Side-chain swaps in a minibinder against an archaeal MBL fold hydrolase

The target was an archaeal hydrolase with the metallo-β-lactamase (MBL) fold, possibly one domain of a longer protein. Its sequence was: MVRWMRLTVINDNKANPPLLNDWGWSVLIETDKWVLLYDANTEPRVMEYNIKALNIDHGKIDAAFLSHYHADHYGGFRYIGEIKKGLVVYVPETDNTLGRWGLNPVVVSDPREILEDTITTGVMRGMGVNEHSLIIKLNGYGSVIVVGCSHPGIDNIVKRGYGLFGDVYLVVGGFHGPTRQQLDSVAKYSRYVCPAHCSGDEARHYVSTRYPGKYCDVRTGSILNLPITGLTQNSP

The site consisted mostly of loops, with a tryptophan and a group of histidines at its center and charged residues around its edges. The starting binder was a helical miniprotein of 71 residues: MTREEQLRELEALQIAFEFAMLPLMETLQRIADANPGDPEIQELVRKAQRKITEVETAVTRLERAIERELQ

Here is the predicted structure of the unmutated complex.
Amino acid sequence: MVRWMRLTVINDNKANPPLLNDWGWSVLIETDKWVLLYDANTEPRVMEYNIKALNIDHGKIDAAFLSHYHADHYGGFRYIGEIKKGLVVYVPETDNTLGRWGLNPVVVSDPREILEDTITTGVMRGMGVNEHSLIIKLNGYGSVIVVGCSHPGIDNIVKRGYGLFGDVYLVVGGFHGPTRQQLDSVAKYSRYVCPAHCSGDEARHYVSTRYPGKYCDVRTGSILNLPITGLTQNSP
Amino acid sequence: MTREEQLRELEALQIAFEFAMLPLMETLQRIADANPGDPEIQELVRKAQRKITEVETAVTRLERAIERELQ
């Protein structure tokens, strides 16, 4: 069982100098069982710089995950393909780009366990986009849900996670300019709510003022150690 | 313009669209929040937000149609 994890935000739309950043999303997820790279931002150069500046040992990465085929989520996989040839990337649909970059894309259409206590939601379609999300059972605390842009609806993704594993402990990622109704629904199901990337500043503000005990602030370089013992931690 | 060039242009447009349209979606939400007892304003805001989503969906469908035709 996964008992702890560390989420390191390699890139978010919010800057944290001296790290670089783009409009894009990438998170390294380290657990007591495995290490996974979730999305790879836009520019290979930004991925390379931040991986080095954050002292991430790419040799420990066991697998990767692509939430959906938008350039602000897959573009930096070009760099990853150079440094981790053959790395498995769990993807929501067939596309030749990652294979051409030296990676090993594995299409996952239905809900499926991909790592210990860790499933993909399977493909959920929204706004014409095929997207899947990562759900990790944190032993004794509930599910941790990592999302890309939530084209299927952040409320729908959280409800699927609740239906698969019960209580949602934390949700982090892009919520795609969410409505207040979506944010209220997410806050109802999840202990912690961490809007990032395409969620926008209004969503961050709403959660932080309406649900201050649930809000976690994330930006480029943020580190979340789960389970949370008090305060959101930033590094370097 | 080749189909590969068309896809690259649409990919760039998708990123630019999200960047440009997020503040608009946020402003519309703030207007709705400022007018909680006005059902006409609430409905107009919801309609505007839906139209923005419909445009994004249409561009995505165009991308997929071009991808299917790429040989």

All structures and effects described here were computed rather than measured, with each outcome resting on how a predictive model rated the interface.

In the starting complex, binder helix 1 gathered I15, E18, F19 and L22 around target W23. Binder E11 hydrogen-bonded to target Y74 at one end, while binder E26, Q29, R30 and D33 met target R180 and the G200 to E202 segment at the other. Binder helix 2 ran along target M127, G128 and V129. Each trial was built on the incumbent, the best design up to that point, and compared with it. Swaps were carried forward only when they produced a new incumbent.

In trial 1, E18->Q made predicted binding much weaker. Binder E18 had rested against target W23 and H176, close to the negative charge of target D72. Glutamine has nearly the same shape and might have been expected to relieve that repulsion, yet the variant could not be placed reliably on the target. This suggested that a carboxylate suited the histidine-rich center despite the neighboring aspartate.

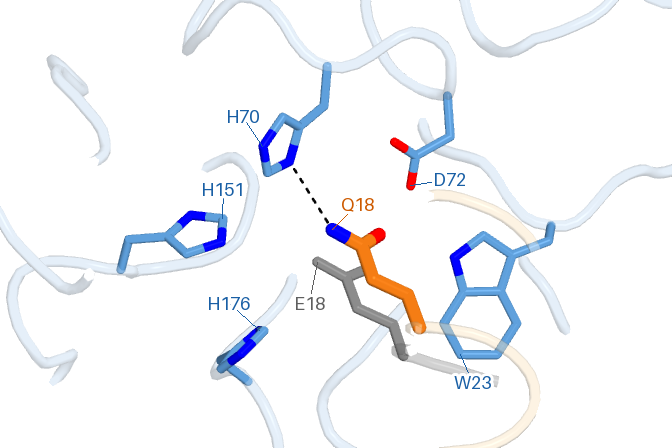
Binder swap E18->Q is shown with the old side chain in gray, the new one in orange, and target W23, H70, D72, H151 and H176 in blue. These views use one predicted model apiece and draw its polar contacts as dashes; the text goes by what most predictions agree on, which may be fewer bonds.

Trial 2, T53->V + T57->Q, underperformed by a wide margin in silico. Both binder threonines had lain against target M127, and without them the binding arrangement became uncertain. Valine removes a hydroxyl and glutamine adds length, so either could have upset the fit of helix 2 around the methionine.

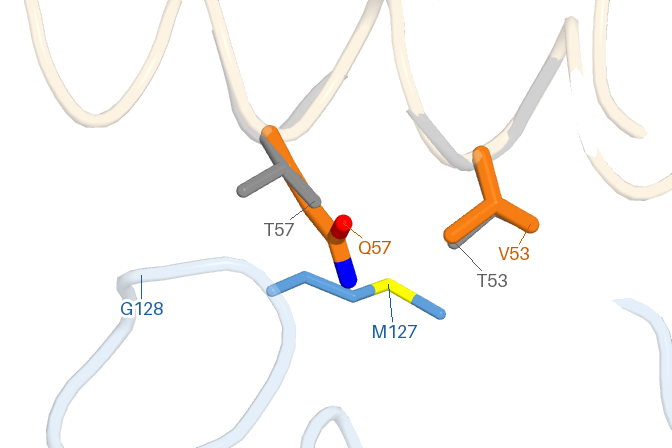
Binder swaps T53->V + T57->Q are shown near target M127 and G128, with the variant superimposed on the earlier pose.

Trial 3 introduced Q29->E + E54->D, and predicted affinity fell sharply. Binder Q29 had touched target R180, whereas binder E54 had no lasting target contact. A glutamate beside an arginine looked complementary, but no dependable complex emerged to show such a pairing. Aspartate favors helices less than glutamate does, so the loss could also have arisen away from the interface.

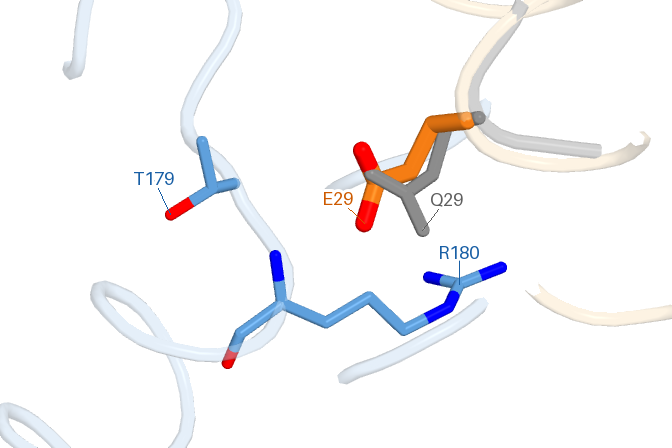
Binder swap Q29->E is shown beside target T179 and R180, with the variant superimposed on the earlier pose.

With R61->Q in trial 4, predicted binding was weaker. Binder R61 on helix 2 had made no consistent contact with the target, and the variant's placement was uncertain. The contacts did not explain this result.

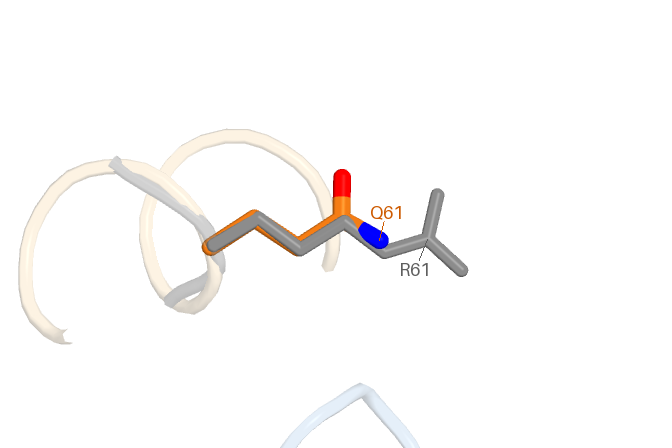
Binder swap R61->Q is superimposed on the earlier pose, with no target residue near enough to be drawn.

The pair I15->Y + R64->F, in trial 5, was expected to hurt binding greatly. Binder I15 had nestled against target W23, A71 and D72. Binder R64, although near the positive target R125, had formed a salt bridge with target E93 and a hydrogen bond to the backbone of target G128. The variant found no well-defined position. Tyrosine may have crowded the center, and phenylalanine could supply neither polar interaction of the arginine, but the two effects were not separated.

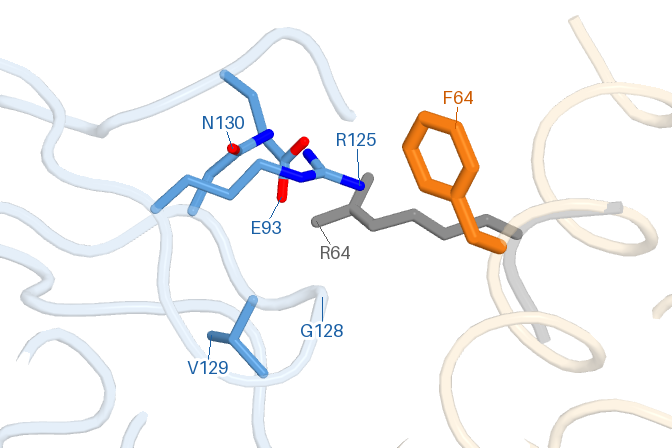
Binder swap R64->F is superimposed on the earlier pose among target E93, R125, G128, V129 and N130.

In trial 6, M25->K made predicted binding stronger. Binder M25 had only grazed target G177, and the lysine made similarly slight contact with target H176. The binder shifted as a whole, however: its T60 left target G128 and hydrogen-bonded to target H70, and its E18 lost contact with target H176. The benefit may have come from this repositioning, or from adding a positive charge near a site rich in acidic residues. The variant became the incumbent.

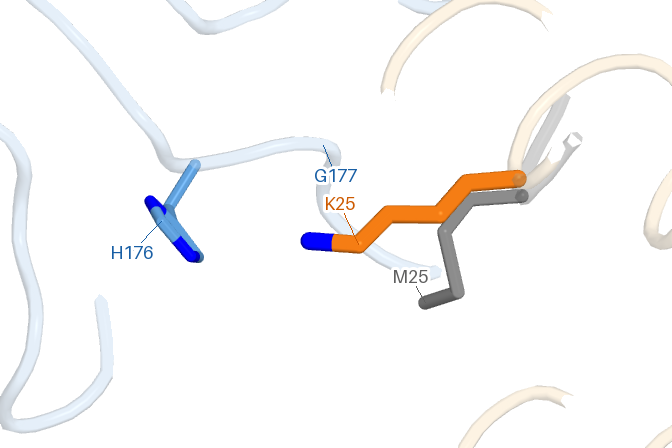
Binder swap M25->K is shown next to target H176 and G177.

Trial 7 combined I15->V + Q29->W and was expected to give a much weaker binder. Valine shortened the side chain that had met target W23, A71 and D72, while tryptophan put a large ring where binder Q29 had just brushed target R180. Lost packing and added bulk were both plausible causes, but the modelled complex was too uncertain to distinguish them.

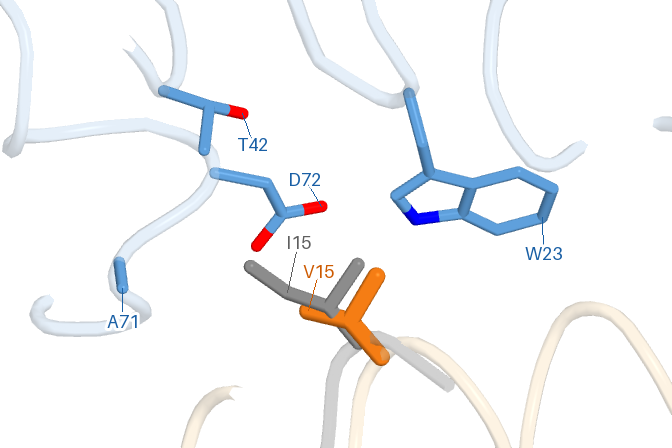
Binder swap I15->V is superimposed on the earlier pose near target W23, T42, A71 and D72.

Trial 8, E26->D + R61->K, underperformed in silico. Binder E26 had lain against target G200 and E202 and accepted hydrogen bonds from the backbone of target D201 and E202. These residues begin a helix, where exposed backbone amides suit a carboxylate. Aspartate kept the bond to D201 and still touched E202, but lost the E202 backbone bond and sat near the charge of D201, suggesting that it was too short.

Binder K61 had no steady partner, whereas R61 had approached target R125 in the incumbent. Elsewhere, binder E56 gained contact with target M127, and binder T60 lost its bond to target H70. The contacts pointed toward position 26, although the lysine may also have contributed.

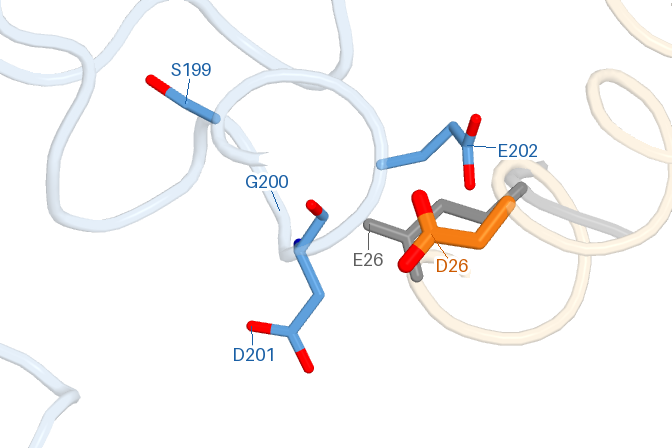
Binder swap E26->D is shown with target S199, G200, D201 and E202.

Trial 9 introduced P23->A + Q71->R, and predicted affinity rose sharply. At the binder's C terminus, Q71 had touched target D95 and bonded to the backbone of target N96. Arginine instead formed a salt bridge with D95 and a hydrogen bond to target Y74, a good match for its long, positive side chain.

Binder position 23 had no steady target contact before or after, but removing a proline may have made helix 1 more regular. The binder shifted again: its E18 bonded to target H70 as its T60 ceased to, and its K25 bonded to the backbone of target H176 and rested on target G177. This trial alone could not divide the credit, and both swaps joined K25 in the new incumbent.

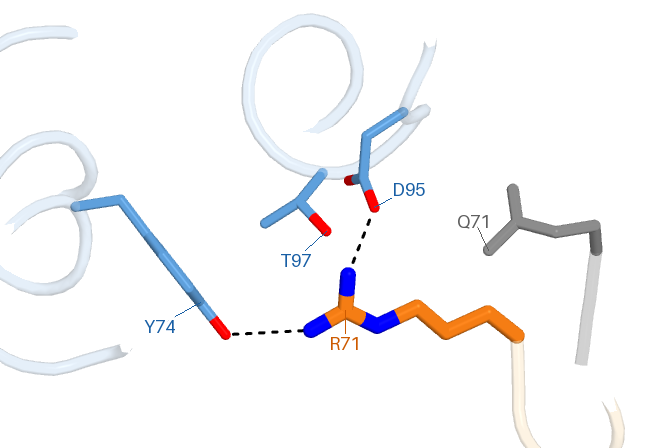
Binder swap Q71->R is shown near target Y74, D95 and T97, with the old binder superimposed on the new pose.

For L22->I + T57->N, in trial 10, predicted binding was far weaker. Binder L22 had fitted against target W23, C198 and G200, and binder T57 against target M127. The variant had no reliable docking arrangement. Isoleucine branches closer to the backbone than leucine, and asparagine lacks the methyl group of threonine, so either may have spoiled close packing.

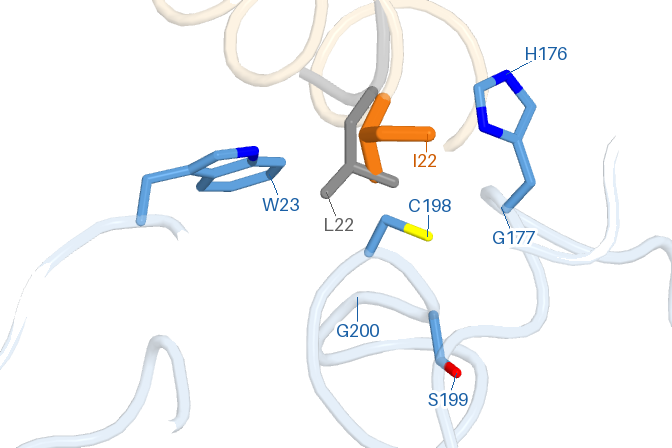
Binder swap L22->I is shown among target W23, H176, G177, C198, S199 and G200.

Trial 11, E11->F + L22->F, underperformed heavily in silico. Binder E11 had touched target A71 and hydrogen-bonded to target Y74, a bond that phenylalanine cannot make. At binder position 22, a rigid ring may have been too large for the space by target W23 and C198. Both explanations remained tentative because the variant could not be positioned with confidence.

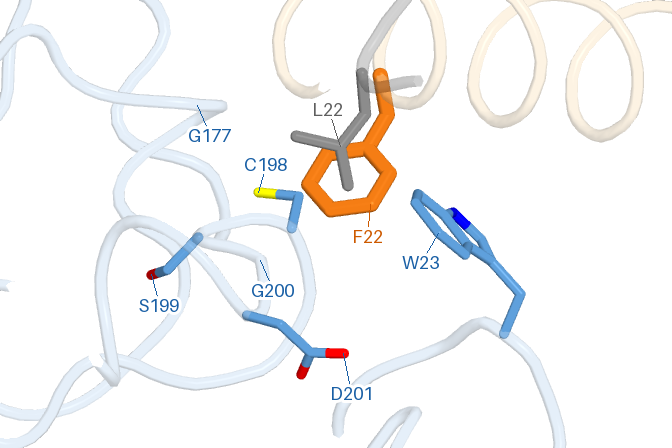
Binder swap L22->F is shown among target W23, G177, C198, S199, G200 and D201.

In trial 12, F19->V + E56->F was expected to hurt binding. Binder V19 still touched target W23, though valine offers less surface than an aromatic ring. Binder F56 exchanged the glutamate's hydrogen bond to target H176 for packing against target H70, M127 and H151. Binder E11 also lost its hold on target A71 and Y74, and binder T60 lost its bond to the backbone of target M127. The new packing apparently did not repay these combined losses.

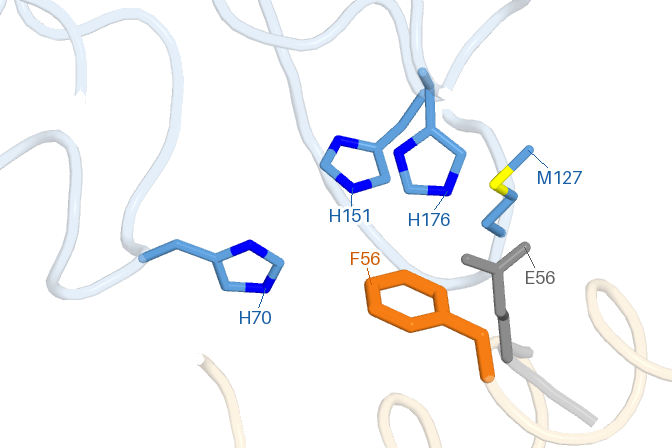
Binder swap E56->F is shown with target H70, M127, H151 and H176.

With E26->A in trial 13, predicted affinity fell steeply. Alanine still touched target E202 but lost the contact with target G200 and the backbone hydrogen bonds to target D201 and E202. Binder R30 no longer lay against E202, and the bonds from binder E18 to target H70 and from binder T60 to target M127 disappeared. This single swap supported the inference from trial 8 that glutamate anchored the binder at the start of the target helix.

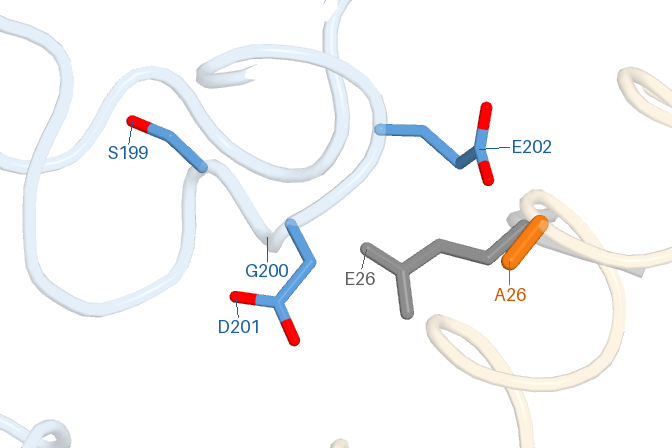
Binder swap E26->A is shown beside target S199, G200, D201 and E202.

In trial 14, E18->D left predicted binding about the same. The shorter binder side chain lost the hydrogen bond to target H70 and remained near target D72. Set beside the glutamine tested on the starting design, this suggested that negative charge mattered more here than length or that particular bond. The incumbent kept E18.

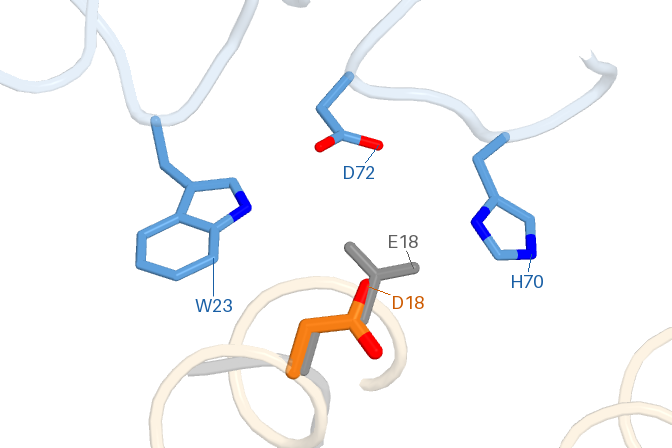
Binder swap E18->D is shown with target W23, H70 and D72.

Trial 15, Q29->Y + R71->H, performed about level with the incumbent in silico. Binder Y29 left target R180, lay against target P178 and T179, and hydrogen-bonded to the target backbone from G177 to T179. Binder H71 lost the arginine's links to target Y74 and D95. In addition, binder E11 lost its contacts, binder E56 packed less against target H176, and binder E67 approached the like-charged target D95. Gains from the tyrosine may have offset these losses, but neither swap was retained.

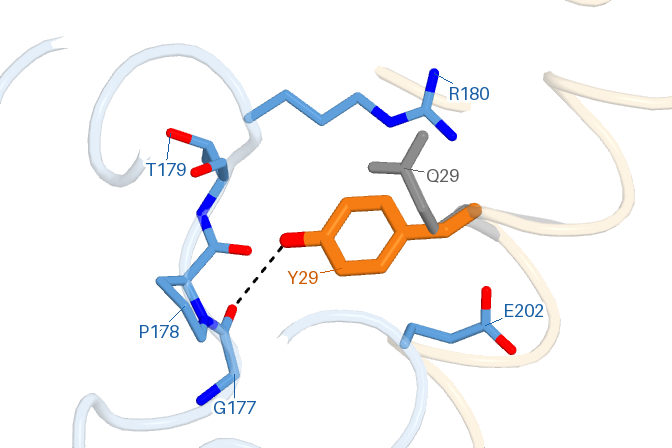
Binder swap Q29->Y is shown near target G177, P178, T179, R180 and E202.

The reversion R71->Q, in trial 16, was expected to give a weaker binder. Glutamine bonded to target N96 in place of Y74 and D95. Binder E67 again came near D95, and binder T60 lost its bond to the backbone of target M127. Because A23 remained, this trial isolated a contribution from the arginine, probably through charge pairing with D95. It did not exclude a benefit from A23 as well.

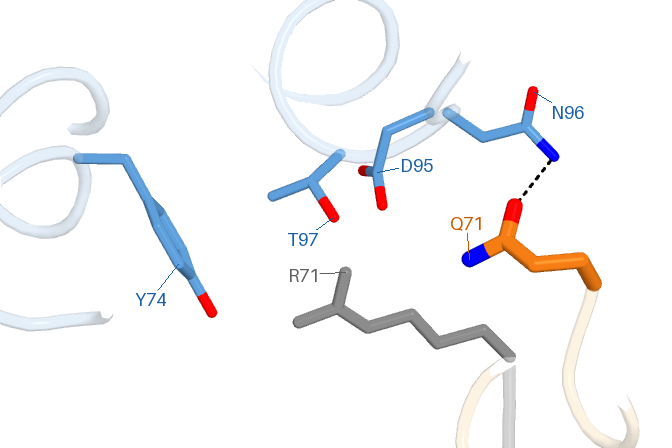
Binder swap R71->Q is shown with target Y74, D95, N96 and T97.

Trial 17 tested I15->A, and predicted affinity fell. Alanine still touched target W23 but no longer reached target D72. Binder E11 lost target A71 and Y74, binder K25 lost target G177, and binder E67 moved close to target D95. The bulk of isoleucine seemed to help seat helix 1, a reading consistent with the earlier paired trial containing valine.

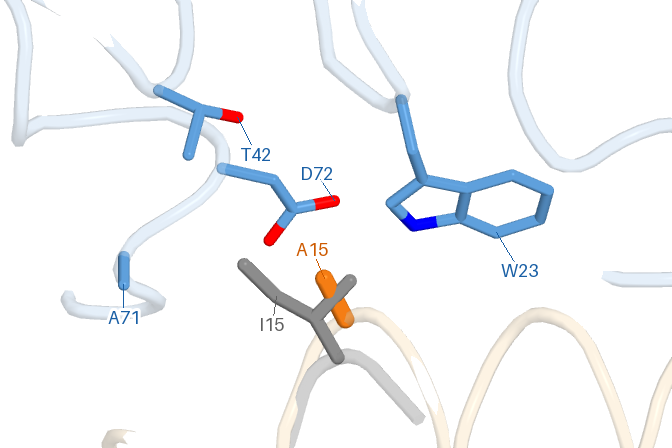
Binder swap I15->A is shown near target W23, T42, A71 and D72.

The best design overall came from trial 9 and carried P23->A + M25->K + Q71->R. Its predicted binding was much stronger than that of the starting design, although confidence in the modelled interface was only moderate. Its sequence was: MTREEQLRELEALQIAFEFAMLALKETLQRIADANPGDPEIQELVRKAQRKITEVETAVTRLERAIERELR

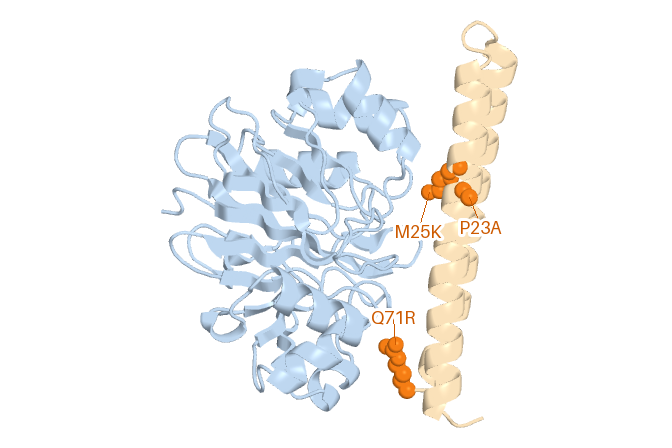
The whole final complex is shown with the target in pale blue, the binder in pale orange, and the side chains that differ from the start as orange spheres.

Taken together, the predictions favored a closely fitted hydrophobic group around target W23, made of binder I15, F19 and L22, with an acidic residue at binder position 18 facing the histidines. They favored glutamate at binder position 26 to reach the backbone of target D201 and E202, lysine at 25 near target H176 and G177, and arginine at 71 to engage target D95 and Y74. Alanine in place of proline at binder position 23 was plausibly helpful. Support for binder E11, F19, L22, T53, E56, T57 and R64 came only from paired swaps, so their individual importance was less certain.

The predictions argued against neutralizing binder position 18, trimming 15 or 26 to alanine, or placing glutamine at 61 or 71. More tentatively, they disfavored resizing the hydrophobic group, altering the threonines beside target M127, and exchanging the polar contacts at binder positions 11, 56 and 64 for phenylalanine. The favored binder kept a snug nonpolar center on target W23 and surrounded it with charged side chains long enough to reach their partners.